Designing a minibinder for a DUF4275 family protein

A tryptophan sits on a helix of the target, a DUF4275 family protein from Planococcaceae, offering a broad aromatic surface. The site around it includes a serine, an asparagine, several lysines and an acidic loop. The binder is a helical miniprotein of 82 residues.

Target sequence: MDEFIQTQTNRLQAINVGYEVVPNSNNEMEQRWEEAFAIGISKSQKRKLAFKQCMWNVFSWGKIKCLKEHQAKGAFDLQKKAGCYLICTSSEEAIFISKASRLKAKDITHIGSDLYIVDDRFTWTYVLTHEEDCGPYFYKP

Starting binder: SDALVKKAFSLLVGGGKADKKEKEAIAKLLASMTPDELKAQLKAFVKENGFEENDHAKHLIKSIDKHRDDPEELRKQFLKRV

Modelled complex:
């Protein structure tokens, strides 16, 4: 079990939130995220903003208008949630939460790596970054 | 030299990783400027490239203001980003 999975599952257990560890083979979740939220960014631009390493740079470079910081936290807290995925781009596994209605921004912890939260239909995303000054970001196209 | 400054700022605002040689070049560049010079050149770079909405650039500028009287801490804060 990698560090991302251990950290997040320990946190979810501590707040009594049920979860399932699911495979993320061949960056499948990242591809779905890209298709849902970054389809309009050219391959040339994605290379310039280091998208493969830091998908959230579409927000931090201002290429996609989104909510940031306190406004992003507020939007996540108010967002009606059913199922969600927790994704870390360095992990071959992701976490699925089937009943995410209780999750608030204060419940989400990351370990100095990037954390992408997305609803199960990939209609919105909430992103925490490894750079403490950047984000969080909330985007619902 | 102008190209070296632009390269260093591109790395700092890009959100990517720098290799050892790039980090050394950035460290030398940062040591060659006062905080006021650094802020002026970074703001010019931001305007020239349309990075006004780039969060990395915004936070670098705020860091200069925060650490104006501590150039060693300012350089540490900049180098952490690459």
């Amino acid at each position: 079990m990698d560090e991302f999975i251990q950290t997040q599952t320990n946190r979810l257990q501590a707040i009594n939130v049920g979860y399932e560890v699911v495979p993320n083979s061949n960056n499948e979740m990242e591809q779905r995220w890209e298709e849902a939220f970054a389809i309009g960014i050219s391959k040339s631009q994605k290379r310039k903003l280091a998208f493969k390493q830091c998908m959230w740079n579409v927000f931090s470079w201002g290429k996609i208008k989104c909510l940031k910081e306190h406004q992003a936290k507020g939007a996540f807290d108010l967002q009606k949630k059913a199922g969600c995925y927790l994704i870390c781009t360095s992990s071959e596994e992701a976490i699925f939460i089937s009943k995410a209605s209780r999750l608030k921004a204060k419940d989400i912890t990351h370990i100095g790596s990037d954390l992408y939260i997305v609803d199960d239909r990939f209609t919105w995303t909430y992103v925490l970054t490894h750079e403490e000054d950047c984000g969080p970001y909330f985007y619902k196209p | 030299s102008d190209a070296l400054v632009k390269k260093a700022f591109s790395l700092l605002v890009g959100g990517g990783k720098a290799d050892k040689k790039e980090k050394e070049a950035i460290a030398k560049l940062l040591a060659s400027m006062t905080p006021d010079e650094l802020k002026a050149q970074l703001k010019a770079f931001v305007k020239e490239n349309g990075f006004e909405e780039n969060d990395h650039a915004k936070h670098l500028i705020k860091s200069i203001d925060k650490h104006r009287d501590d150039p060693e801490e300012l350089r540490k804060q900049f180098l952490k980003r690459v």

The structures and outcomes here are all computed, and no affinity has been measured. Each candidate is made by replacing residues in the incumbent, the best binder so far, and is compared with it.

1. How do G15P, D55Q and H56N together change affinity for the target? Prediction: they probably lower it greatly, and the candidate has no reliable bound structure. In the incumbent's helix 4, D55 forms a salt bridge with target K68 and hydrogen bonds with target S60 and Y137, while H56 hydrogen-bonds to target N57, S60 and E131. Glutamine lacks the charge for that bridge, asparagine lacks histidine's ring, and proline restricts the loop at binder position 15. Any of these could be responsible.

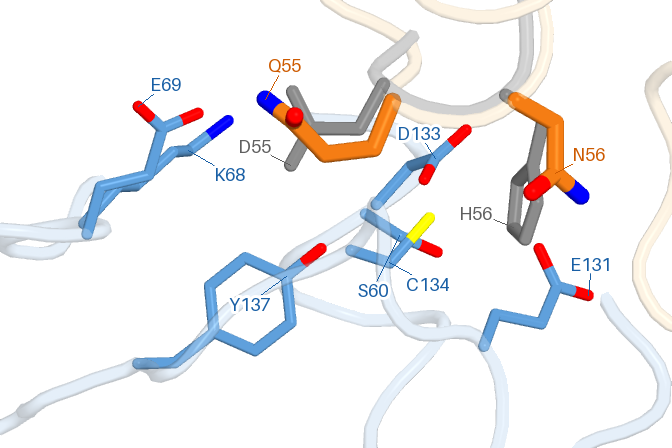
H56N and D55Q laid onto the earlier design's pose near target S60, K68, E131 and Y137, with old side chains gray, new ones orange and target residues blue. In every panel, a dashed line is a polar contact in that particular model; the text follows the consensus of the predictions, so the two can differ.

2. True or false: with D55A, H56Q and R81S, the binder no longer binds as well as the incumbent. Prediction: true, it is expected to bind far less well, and its position on the target is uncertain. Alanine cannot pair with target K68, and serine cannot reproduce the salt bridges from binder R81, in helix 5, to target E131 and D133. Losing both charges is a plausible cause, though the histidine changes too.

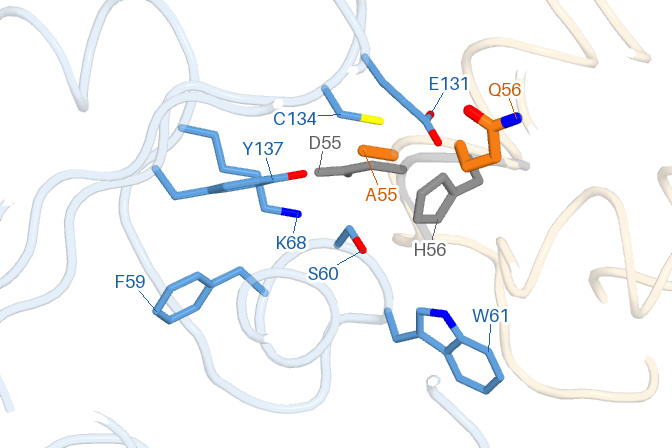
H56Q and D55A laid onto the earlier design's pose near target S60, W61, K68 and Y137.

3. How would you characterise the binding outcome of V13I with N54P? Prediction: greatly improved binding. In binder helix 1, V13 only grazes target W61, whereas the larger isoleucine rests against it. Proline keeps asparagine's contact with that tryptophan and may stiffen the loop before helix 4. The binder shifts, so its S10 hydrogen-bonds to the backbone of target R47 and K48, while some bonds to target E131 and D133 disappear. Better nonpolar coverage of the tryptophan may explain the gain, but neither replacement is tested alone. Both are carried forward.

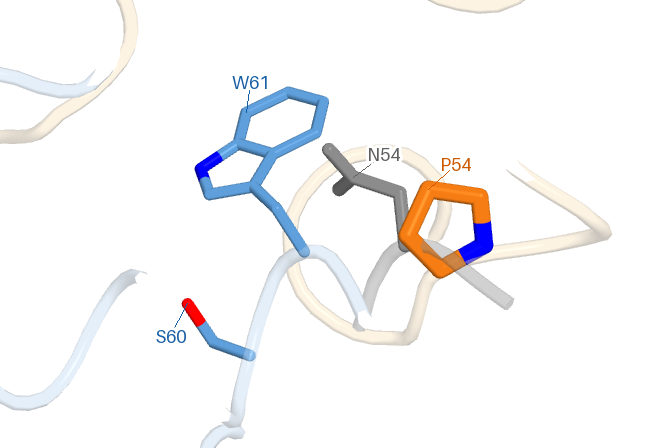
N54P beside target S60 and W61.

4. Does G14L weaken binding? Prediction: yes, severely, leaving no dependable model of the complex. Binder G14, at the end of helix 1, hydrogen-bonds through its backbone to target N57. Leucine can offer the same backbone bond, but its bulk may be hard to accommodate with the rest of the interface as it stands.

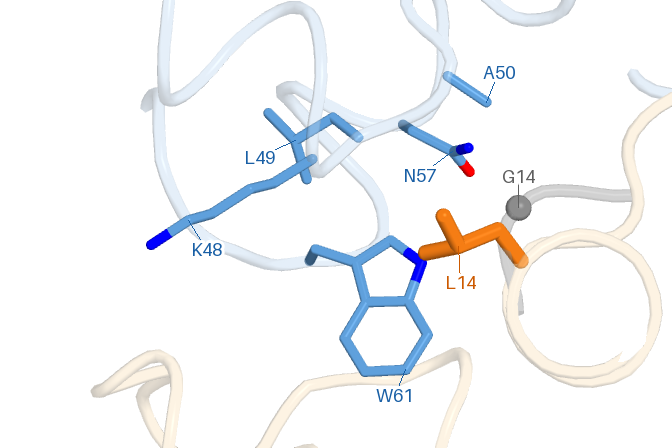
G14L among target K48, L49, A50, N57 and W61.

5. Say we engineer R81K into the binder: gain, loss or no real change in binding? Prediction: gain. Lysine retains arginine's positive charge and its salt bridge with target E131, and elsewhere binder F51 picks up a contact with target Q45. The contacts do not make clear why lysine is preferred. The candidate becomes the incumbent.

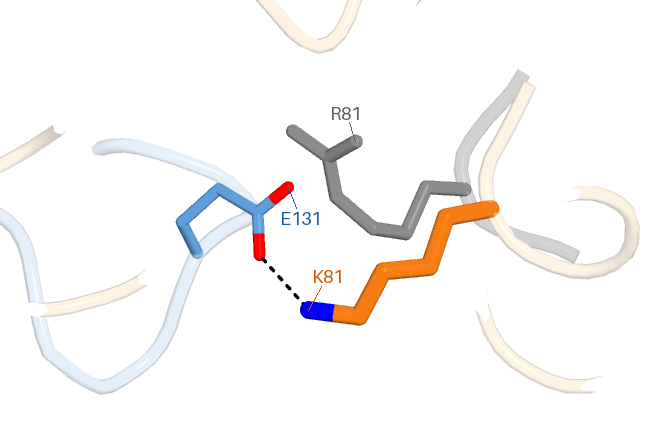
R81K beside target E131.

6. Does the candidate with K7Q, G16L and K81S represent an improvement in binding? Prediction: no, a large regression, without a credible docked arrangement. Binder K7 has no consistent target contact, and loop residue G16 only brushes target Q53 and C54. Serine at binder position 81 gives up the salt bridge with target E131, which is the most evident cost, although leucine could also crowd the loop.

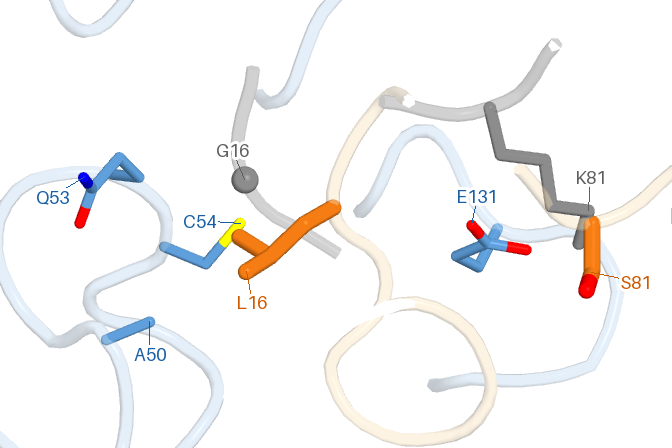
G16L and K81S with target A50, Q53, C54 and E131.

7. How do F45V, D55I and H59M change affinity? Prediction: they probably reduce it sharply, and the binder cannot be placed with confidence. In the incumbent, F45 of helix 3 lies against target K48, L49 and W61, a surface valine would cover less fully. Isoleucine removes the charge facing target K68, and methionine is a poor substitute for the hydrogen bonds from binder H59 to target E131 and D133. The separate costs are unknown.

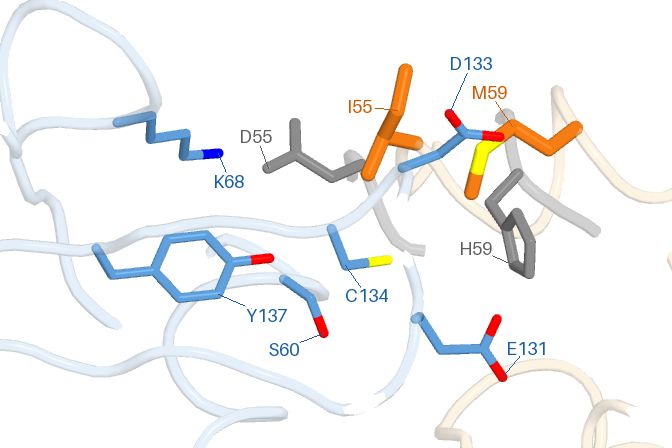
D55I and H59M near target S60, K68, E131, D133 and Y137.

8. True or false: with G16S, F45M and F51L, the binder falls short of the incumbent. Prediction: true, binding is expected to be much weaker, with no trustworthy pose. Both of these binder phenylalanines contact target L49 and W61, and F51 also reaches target Q45 and K63. Methionine and leucine are still hydrophobic, so the flat rings may matter in this arrangement, though serine in the binder's glycine-rich loop could also contribute.

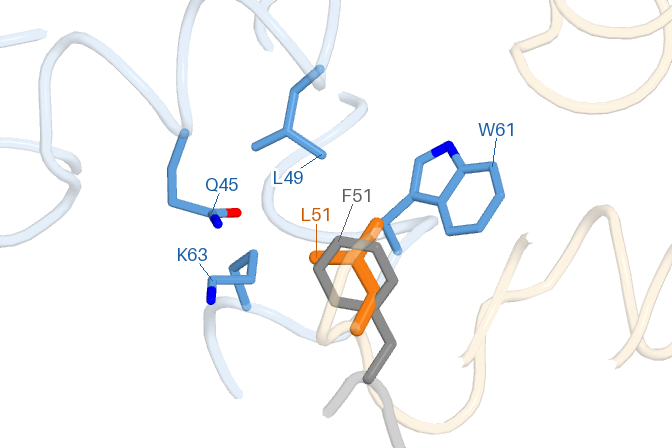
F51L among target Q45, L49, W61 and K63.

9. How would you characterise the binding outcome of G14L with P54M? Prediction: impaired binding. Binder L14 keeps the backbone bond to target N57 and reaches target L49 and A50. Where proline meets only target W61, the long, flexible methionine also meets target L49, N57 and S60. The binder shifts, however, separating its S10 from target K48 and its I13 from target W61. The new contacts apparently do not repay the cost of this rearrangement.

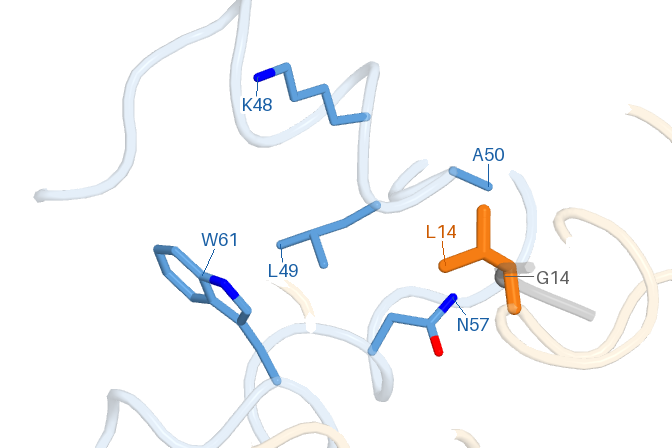
G14L near target L49, A50, N57 and W61.

10. Does G14L alone weaken binding, now that the incumbent carries K81? Prediction: yes, greatly. This time a bound structure emerges, with leucine against target L49, A50 and W61 and its backbone bond to target N57 intact. Binder S10 and I13 again lose their holds on target K48 and W61. Candidate 9 differs only in having M54 and suffers less, which suggests that methionine helps the interface accommodate leucine.

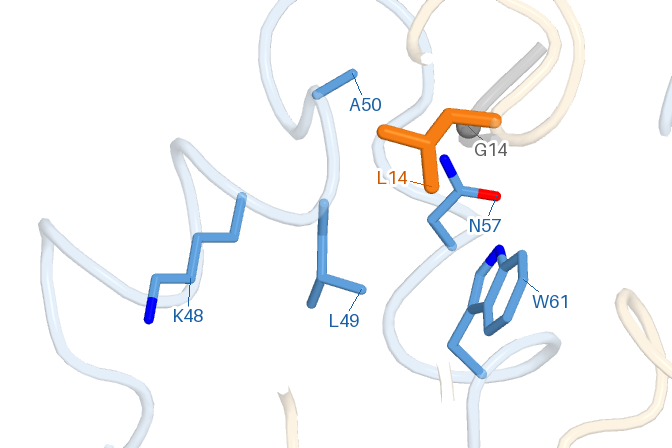
G14L with target K48, L49, A50, N57 and W61.

11. Say we introduce P54E: gain, loss or no real change in binding? Prediction: a large loss, and no convincing complex. Binder P54 rests against target W61. Glutamate puts a negative charge beside that largely nonpolar ring, where shedding water is probably costly, and it also removes proline's restraint on the loop.

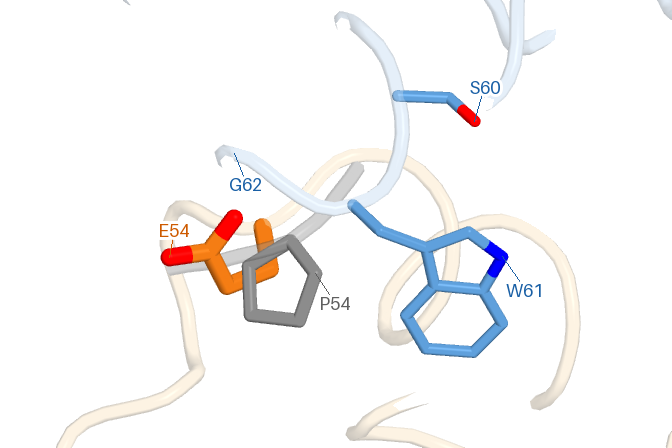
P54E beside target S60, W61 and G62.

12. Does the candidate with H56R, H59R and K62G represent an improvement in binding? Prediction: no, a major regression. Binder R56 preserves much of histidine's contact but loses its hydrogen bond to target W61. Binder R59 reaches only target D133, where histidine also engages target E131 and C134. Glycine removes the salt bridge from binder K62 to target D133 and may loosen helix 4. Binder L42 and F45 also leave target W61. Arginine near an acidic loop is apparently not enough to offset these losses.

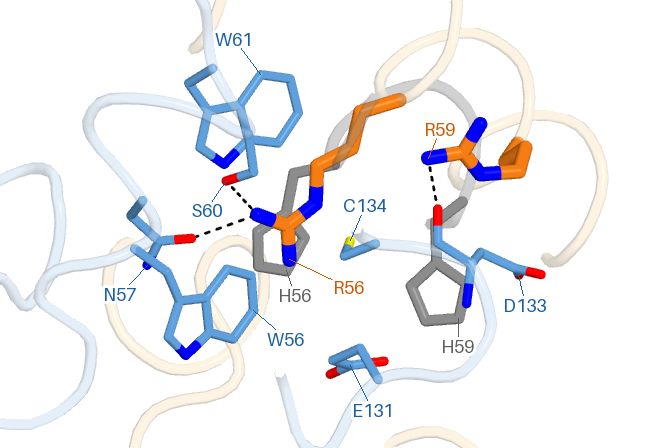
H56R and H59R among target W56, N57, S60, W61, E131 and D133.

13. How do S10Y, N49S and E52T change affinity? Prediction: they probably lower it substantially. Tyrosine contacts target A50 but forfeits serine's hydrogen bonds to the backbone of target R47 and K48. Binder S49 loses asparagine's bond to target Q45, while binder position 52 remains peripheral. The backbone bonds from binder G14 to target N57 and binder G15 to target H130 also vanish. The bulky ring may dislodge the end of helix 1, but its effect is not isolated.

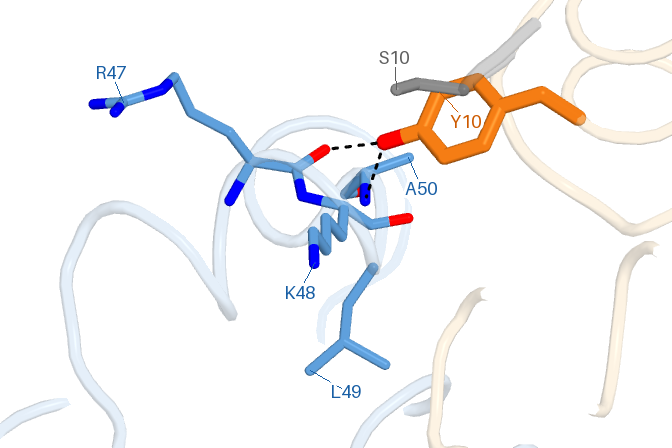
S10Y beside target R47, K48, L49 and A50.

14. True or false: with G14L, P54M and H56T, the binder no longer binds as well as the incumbent. Prediction: false, it is expected to bind better. Binder L14 and M54 make the contacts seen in candidate 9, and binder S10 and I13 again let go as the pose shifts. Threonine gives up histidine's bonds to target N57 and W61, but stays against target W56 and C134 and keeps a hydrogen bond to target S60 through the backbone. H56T is the only difference from candidate 9, so it turns a predicted loss into a gain, perhaps because a smaller side chain lets the shifted binder settle. All three replacements are carried forward.

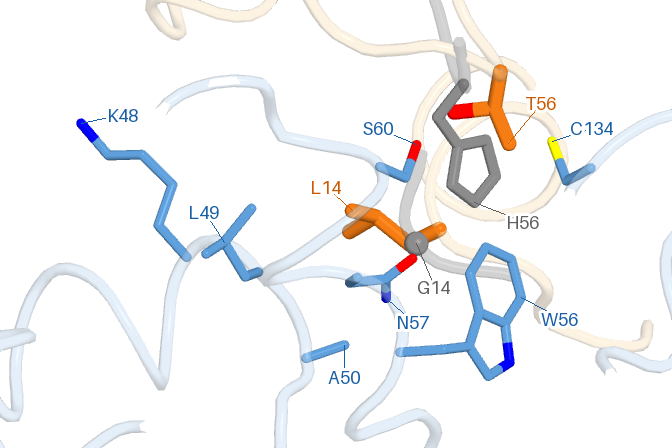
H56T and G14L with target L49, A50, W56, N57, S60 and C134.

15. How would you characterise the binding outcome of L14E, G15A and T56V? Prediction: severely impaired binding, with the binder's placement unresolved. Glutamate brings a charge to the nonpolar patch at target L49 and A50. Alanine may restrict the binder loop whose backbone bonds to target H130, and valine has threonine's shape without its hydroxyl. The charge is a likely culprit, but the others cannot be excluded.

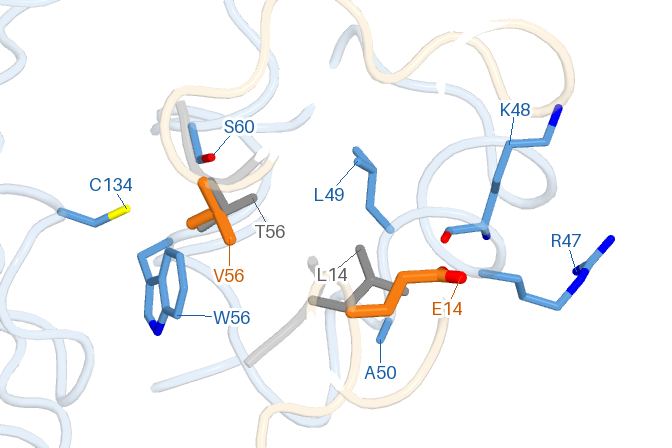
L14E and T56V laid onto the earlier design's pose near target L49, A50, W56, S60 and C134.

16. Do L14G, M54T and T56R weaken binding? Prediction: yes, by a wide margin. Glycine keeps the backbone bond to target N57 but abandons target L49 and A50, and binder T54 retains only target W61 of methionine's partners. Binder R56 gains a salt bridge with target E131, yet the pose shifts and binder H59 loses its bond to the backbone of target D133. The new charge pair seems insufficient to compensate for dismantling the previous fit.

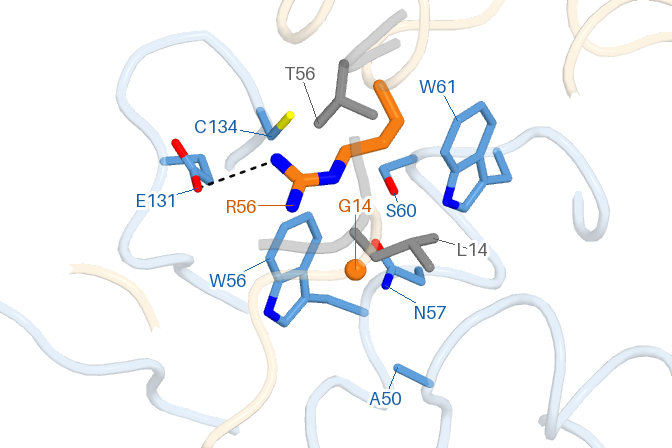
T56R and L14G near target A50, W56, N57, S60, W61 and E131.

Candidate 14 is the best overall. It differs from the start by V13I, G14L, N54M, H56T and R81K, has a confidently modelled interface, and is predicted to bind far better.

Final binder: SDALVKKAFSLLILGGKADKKEKEAIAKLLASMTPDELKAQLKAFVKENGFEEMDTAKHLIKSIDKHRDDPEELRKQFLKKV

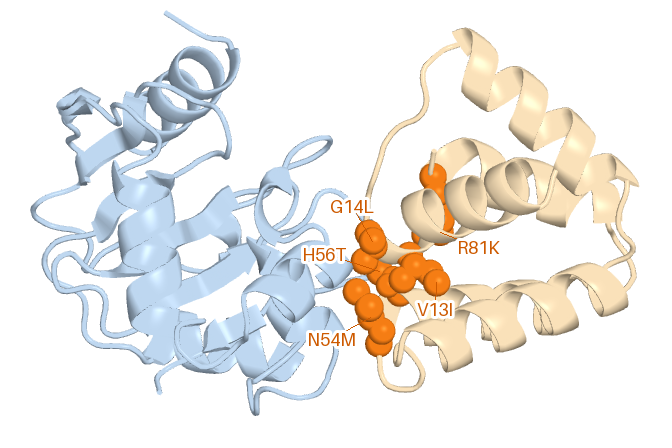
The final complex, with the target pale blue, the binder pale orange and side chains that differ from the start as orange spheres.

What does this target want? The predictions favor nonpolar side chains over its L49, A50 and W61, supplied by binder L14 and M54, together with a compact threonine at binder position 56 against target W56 and C134. These work as a set: leucine is disfavored while that histidine remains, even with methionine's help. Backbone bonds from binder L14 to target N57, G15 to target H130, and D55 to target S60 help locate the binder.

Around this center, the favored design has complementary charges: binder D55 facing target K68, E53 facing target K63, and lysine at 81 facing target E131 and D133. It also keeps binder H59 by target D133 and F51 against target K48. The predictions argue against glutamate at binder position 54. More tentatively, since the evidence comes from combined replacements, they disfavor glutamate at 14, arginine at 56, tyrosine at 10, removing the charge at 55 or 81, and giving up the aromatic rings at 45 and 51.